# Fitting a minibinder to an exposed strand edge

The edge of a β-sheet poses a double chemical problem. Its backbone offers hydrogen bonds only to a well-aligned partner, while the side chains around it need cover that matches their shape and polarity. The target here, a 2'-5' RNA ligase superfamily protein from Actinomycetes, presented such an edge, largely hydrophobic and flanked by helices and loops bearing polar groups.

Target sequence: MVQSVELLLDDELDDAVRREWQLLFDAGLPSQARHRGASNRPHVTLAVADDFTDLDARIGTLPVPLFPIRLGPLVVFRGRHATLARLVIPSAELLDAHTAVASLVGTARGVRPHTAPGHWTPHVTLARRMTDDELGSAIELLHSEPGILVGETSALRRWDGDGKVEWLVGHAAQNP

Starting minibinder, 79 residues: MKVEIIKEEKPPLVIIKIDNPEYPYDVFIVIYPVESVKPKVEVKEVDGRDGIVIELEGEKVIVEVPHKGEKVEIIDNFN

Co-folded model of the target and the binder:
Amino acid sequence: MVQSVELLLDDELDDAVRREWQLLFDAGLPSQARHRGASNRPHVTLAVADDFTDLDARIGTLPVPLFPIRLGPLVVFRGRHATLARLVIPSAELLDAHTAVASLVGTARGVRPHTAPGHWTPHVTLARRMTDDELGSAIELLHSEPGILVGETSALRRWDGDGKVEWLVGHAAQNP
Amino acid sequence: MKVEIIKEEKPPLVIIKIDNPEYPYDVFIVIYPVESVKPKVEVKEVDGRDGIVIELEGEKVIVEVPHKGEKVEIIDNFN
């Protein structure tokens, strides 16, 4: 019951995030590096819902948003468990891409409210399901990493979490 | 919504805690230690969306707020 639309990063920024995944993993902490499979890669989630089946044709018509992207300080989403991520520093291009996706999928069944415009904190996940002690250790470990990571977006991806299938969507951005 | 600016001693860092009652979780932005610089936090519209602008040593970090018109209380616990 997890369907998402996601931005992918250029190779250099992808590698930089994976390096941080690896640092956490090597320290024995929760990390995205522990997941195996070709679909496991750094990404920015633009929208999540239970079902996009009737919307996939329209999602395919989106231009691929290609623009400079900056990952900033650590951000923590702390509920029963903590998720550690890098905040994506908003830009006009990022917000426009997010608005385009959100407008298209806003009527999907089970759309997650925290991915709606005005409620969205764009991020690239480093680790999930952290305890407070693990979170403190992760922050200490990562404090010597660069404050800002810079790169470009490279693709738009659909993720079908029920089928465990990913595919690229949209077509190359064109000036009409 | 409440935005707290918190200085931590161990490890030395600045935390911006965003408490939005519409979410079932707290959001923390963790800024690595620049011991002498207090971040500026203000709410302004950025590209048609309300944003919390955090400025540290000339670097701007923008965090999207829920929507225009929501009252934001800024609580300064920086020492």

All structures and outcomes described here were predicted by computation, and none was measured in an experiment. In each round, a script mutated the best design so far, called the template, and the variant was compared with it.

## The loop and helix beside the edge

Carrying E64L, the binder of round 1 was predicted to bind far more weakly than the template. Binder E64, on strand 6, had rested against target G118 and hydrogen-bonded to its backbone. The variant could not be placed reliably on the target. Leucine's side chain cannot form hydrogen bonds, so it was plausibly a poor partner for exposed loop backbone.

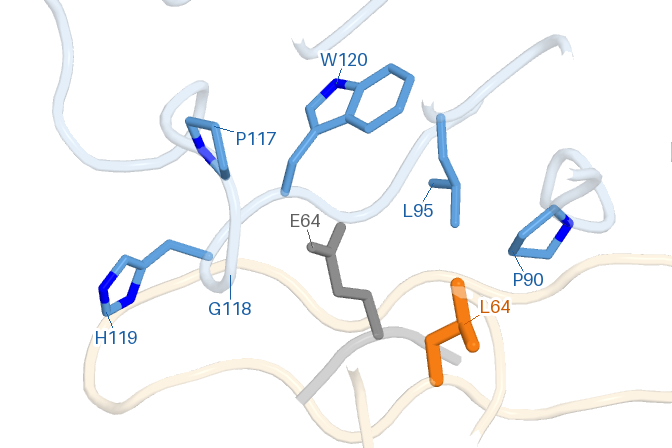
E64L is laid onto the earlier pose, with the old side chain gray, the new one orange, and target residues including G118, H119 and W120 blue. Here and below, any dashes link polar atoms that lie close in one sampled model; the text follows the consensus of the predictions, so the two can differ.

With R49N in place in round 2, modelled binding was about the same as the template's. Binder R49, on strand 5, had lain against target L95 and P117 and hydrogen-bonded to H98, T99 and the L95 backbone. The shorter asparagine only grazed target G118, suggesting that the arginine's elaborate network contributed little overall. The template kept R49.

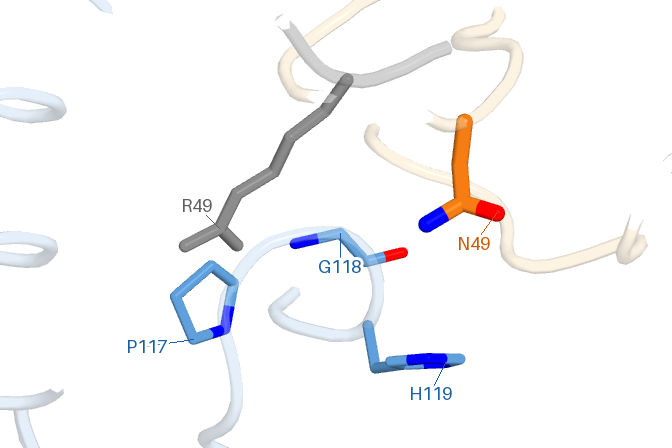
R49N is shown near target P117, G118 and H119, with the old binder laid onto the new pose.

## The paired strands and their borders

In round 3, the predicted interaction between the target and the I29L variant was essentially unaffected. This side chain on binder strand 3 moved from target P73 to V75, apparently trading one hydrophobic contact for a comparable one. The mutation was not kept.

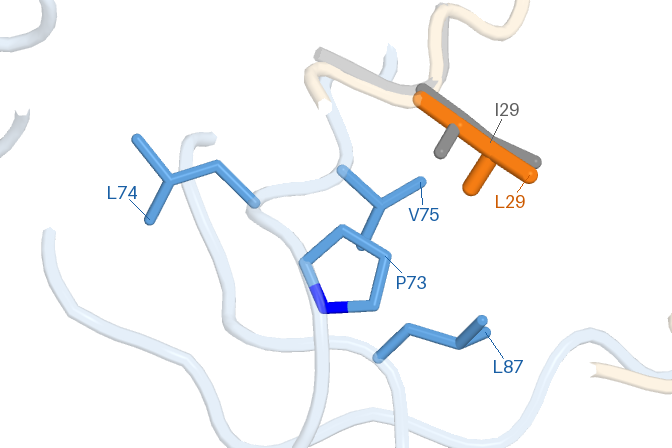
I29L is shown with target P73, L74, V75 and L87.

Carrying V61W, the round 4 design was expected to be a far weaker binder than the template. Binder V61, on strand 6, had sat against target P73, and no dependable complex emerged with tryptophan. The large indole ring may have needed more room than this spot allowed.

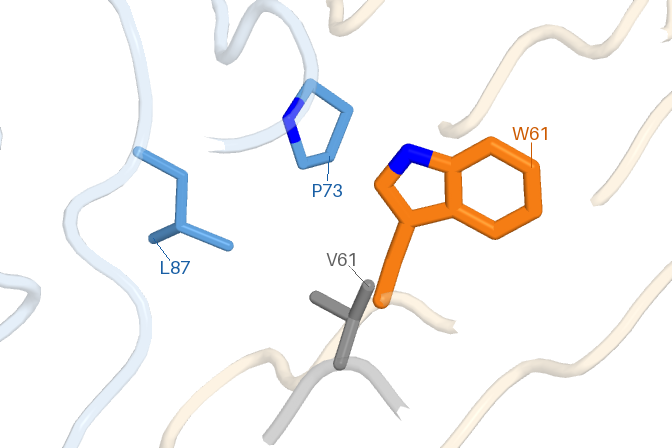
V61W is laid onto the earlier pose beside target P73 and L87.

With D26S and V61L in place in round 5, computed binding was far weaker than the template's. Binder D26 had paired its backbone with that of target R78, while V61 covered target P73. The variant had no reliable placement, and the cost of shortening one side chain could not be separated from that of enlarging the other.

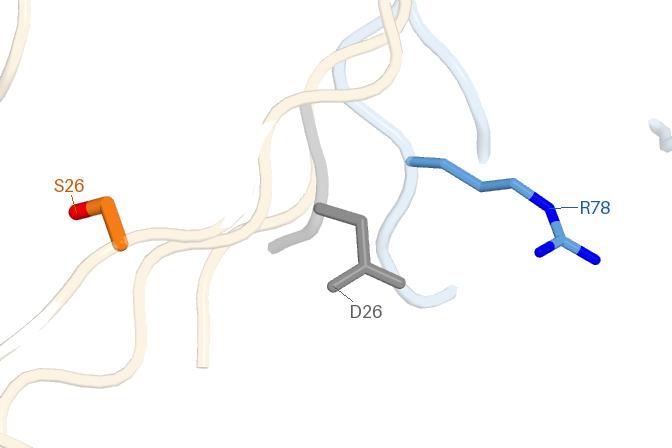
D26S is laid onto the earlier pose next to target R78.

In round 6, the modelled interaction between the target and the P11Y variant suffered greatly. Binder P11, in a loop, had leaned on E140 in a target helix, and the variant's position was uncertain. Proline restricts the backbone, so tyrosine may have loosened the loop or crowded the helix. The starting design remained the template.

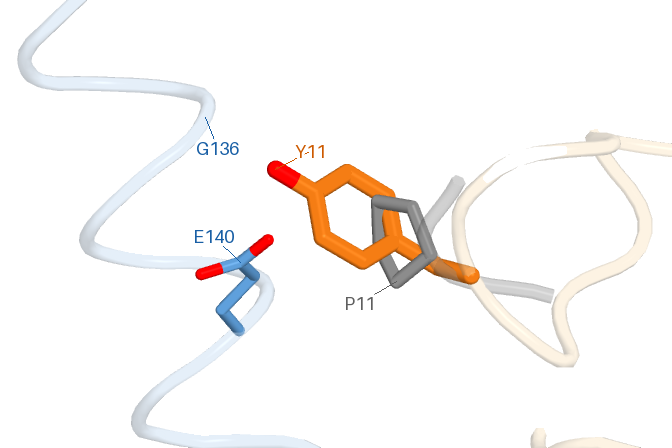
P11Y is laid onto the earlier pose near target G136 and E140.

Carrying V27E, the binder of round 7 was predicted to bind more strongly, and it became the template. Binder V27, on strand 3, had touched target F77. Glutamate instead formed a salt bridge with target R78, and their backbones hydrogen-bonded. Neighbouring binder F28 moved from target V76 and R78 to V75 and F77, giving up its backbone bond to V76. Charge pairing plausibly helped, although the rearranged strand may also have mattered.

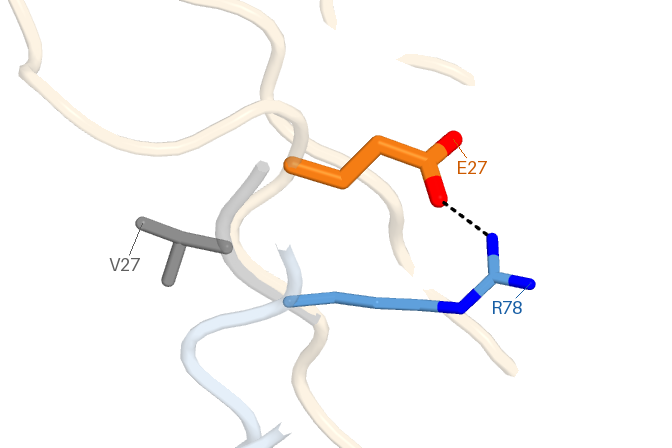
V27E is shown beside target R78, with the old binder laid onto the new pose.

## The rim of the hydrophobic face

With E59W in place in round 8, predicted binding was about the same as the template's, and the mutation was dropped. Binder E59, on strand 6, had formed a salt bridge with target R70, whereas tryptophan lay on target P73 and I148. The binder shifted, and its E27 left target R78 for F77 and T121. New hydrophobic cover may have roughly offset the lost charge pairs.

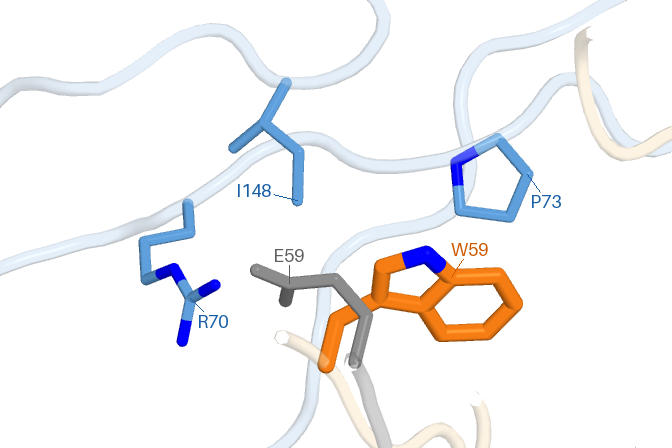
E59W is shown with target R70, P73 and I148.

In round 9, the computed interaction between the target and the E59V variant benefited. Valine likewise gave up target R70 and reached I148. The binder again shifted, its E27 leaving target R78 to lie against V75 and F77. Since tryptophan had also reached I148, the advantage probably lay in a compact side chain fitting there more easily. E59V joined V27E in the template.

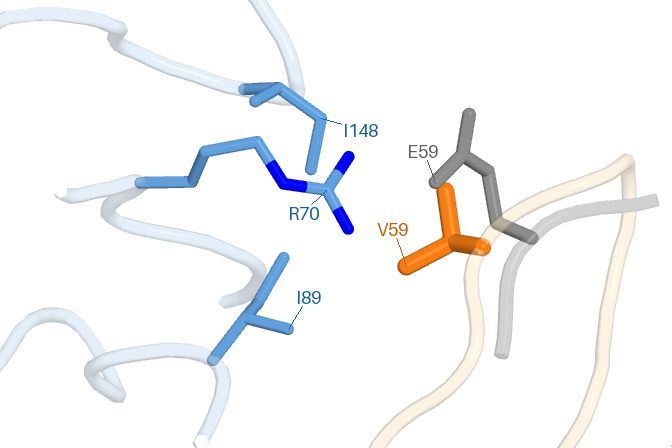
E59V is shown with target R70, I89 and I148.

## Along the strand edge

Carrying E27V and R49Q, the round 10 design was expected to bind far more weakly than the template. Binder E27 had contacted target V75, F77 and T121, hydrogen-bonding to the threonine, and valine kept only F77. Binder R49 merely brushed target T99 in this template, as glutamine did P117. The earlier results at both positions made the loss of glutamate the likelier cause, though this pair did not isolate it.

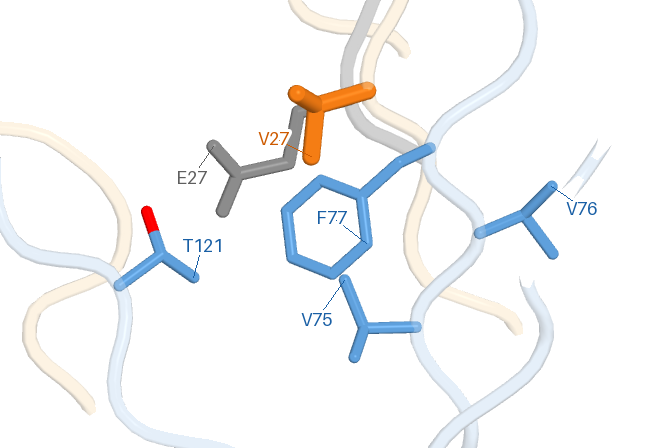
E27V is shown with target V75, V76, F77 and T121.

With Y25H in place in round 11, modelled binding was far weaker than the template's. Binder Y25, in the loop before strand 3, had rested on target F77. Histidine kept that contact and added R78, while binder E27 lost touch with target V75. These changes did not readily explain so large a drop, though the smaller, more polar ring may have covered F77 less well.

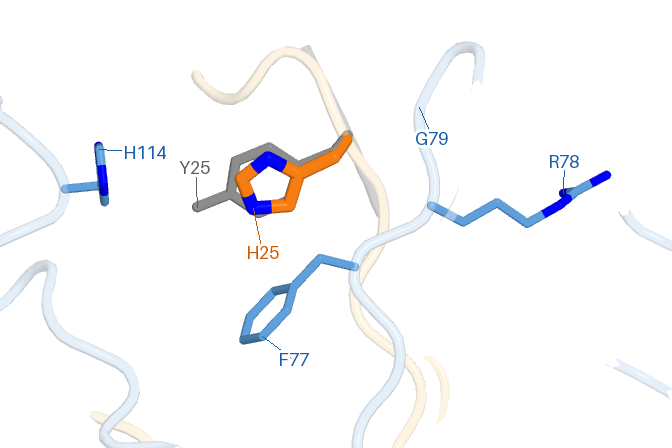
Y25H is shown with target F77, R78, G79 and H114.

In round 12, the predicted interaction between the target and the variant with F28I and Y32F benefited greatly, and both mutations entered the template. Binder residue 28 moved from target V76 and R78 to F77. Binder residue 32 left target I139 and H143 for P73, losing a hydrogen bond to the I139 backbone. Binder P11, P12 and L13 now covered that helix.

The strand pairing had slid by one residue relative to the start: binder I29 and I31 held the backbone bonds to target V76 and L74 once made by F28 and V30. This register may have suited the hydrophobic surface better, but neither mutation could be credited alone.

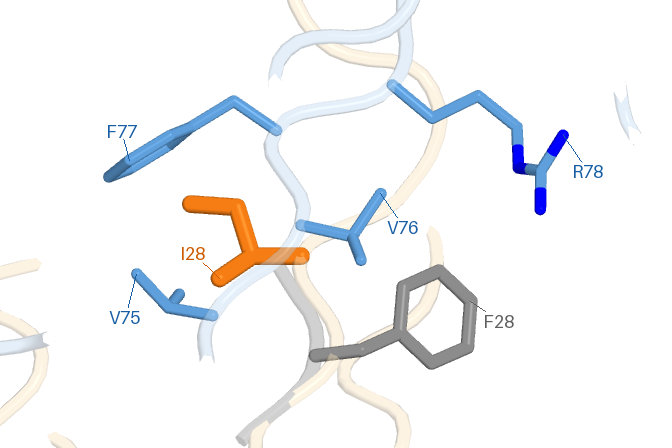
F28I is shown with target V75, V76, F77 and R78.

## The flanking helix and the hydrophobic face

Carrying D47R and R49Y, the binder of round 13 was predicted to bind much like the template, which stayed unchanged. Binder D47, in a loop, had scarcely reached target L95. Arginine there contacted L95 and P117 and took over the hydrogen bonds from binder R49 to target H98 and T99, while the tyrosine settled on target P117 and G118. One arginine apparently stood in for the other.

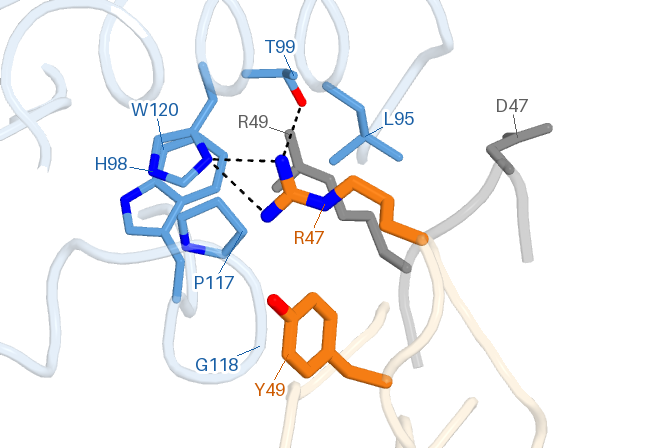
D47R and R49Y are shown near target L95, H98, T99, P117 and G118, with the old binder laid onto the new pose.

With I28N and V59P in place in round 14, computed binding was far weaker than the template's. Binder I28 had covered target F77, and V59 had covered target I89 and I148. No trustworthy complex was obtained. Asparagine brings polarity to a hydrophobic contact and proline disrupts strand hydrogen bonding, so either could have been responsible.

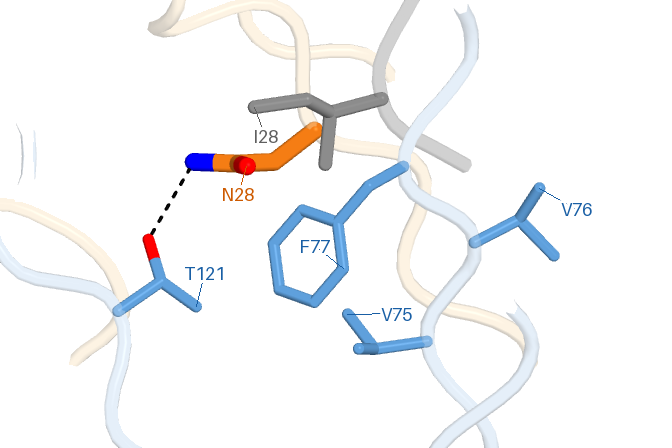
I28N is shown with target V75, V76, F77 and T121.

In round 15, the modelled interaction between the target and the variant with V61M and V65L suffered, and neither mutation was kept. Methionine met target P73, L87 and I89 just as valine had, and binder residue 65 still only skimmed target G118. Farther away, binder Y25 and E27 lost packing against target R78. Extra bulk may have nudged the binder, consistent with the other enlargements at position 61, although V65L could have contributed.

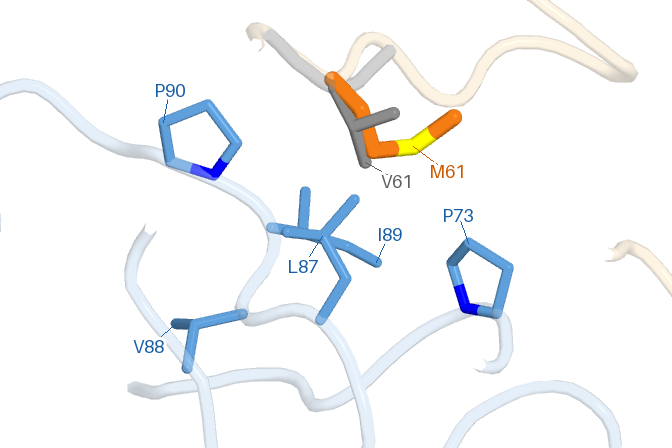
V61M is shown with target P73, L87, I89 and P90.

## The interface as a whole

The best design was that of round 12, carrying V27E, F28I, Y32F and E59V. It was predicted to bind far more strongly than the start.

Final sequence: MKVEIIKEEKPPLVIIKIDNPEYPYDEIIVIFPVESVKPKVEVKEVDGRDGIVIELEGVKVIVEVPHKGEKVEIIDNFN

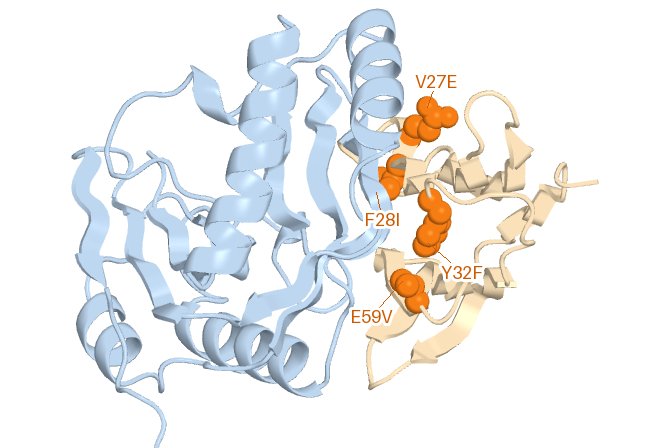
The final complex is shown with the target pale blue, the binder pale orange, and the side chains changed by V27E, F28I, Y32F and E59V as orange spheres.

The predictions favored a binder strand whose backbone paired with target L74, V76 and R78, supported by hydrophobic side chains: I28 on target F77, V30 and F32 around target P73, and compact valines at 59 and 61 over target L87, I89 and I148. They also favored tyrosine at binder position 25, proline at 11, glutamate at 27 near target R78 or T121, and glutamate at 64 against the target's G118 loop. Binder positions 29 and 49 appeared more tolerant.

The changes to avoid, by these predictions, were added bulk at binder position 61, hydrophobic replacements for E64 and probably E27, histidine at 25, tyrosine at 11, and asparagine at 28 combined with proline at 59.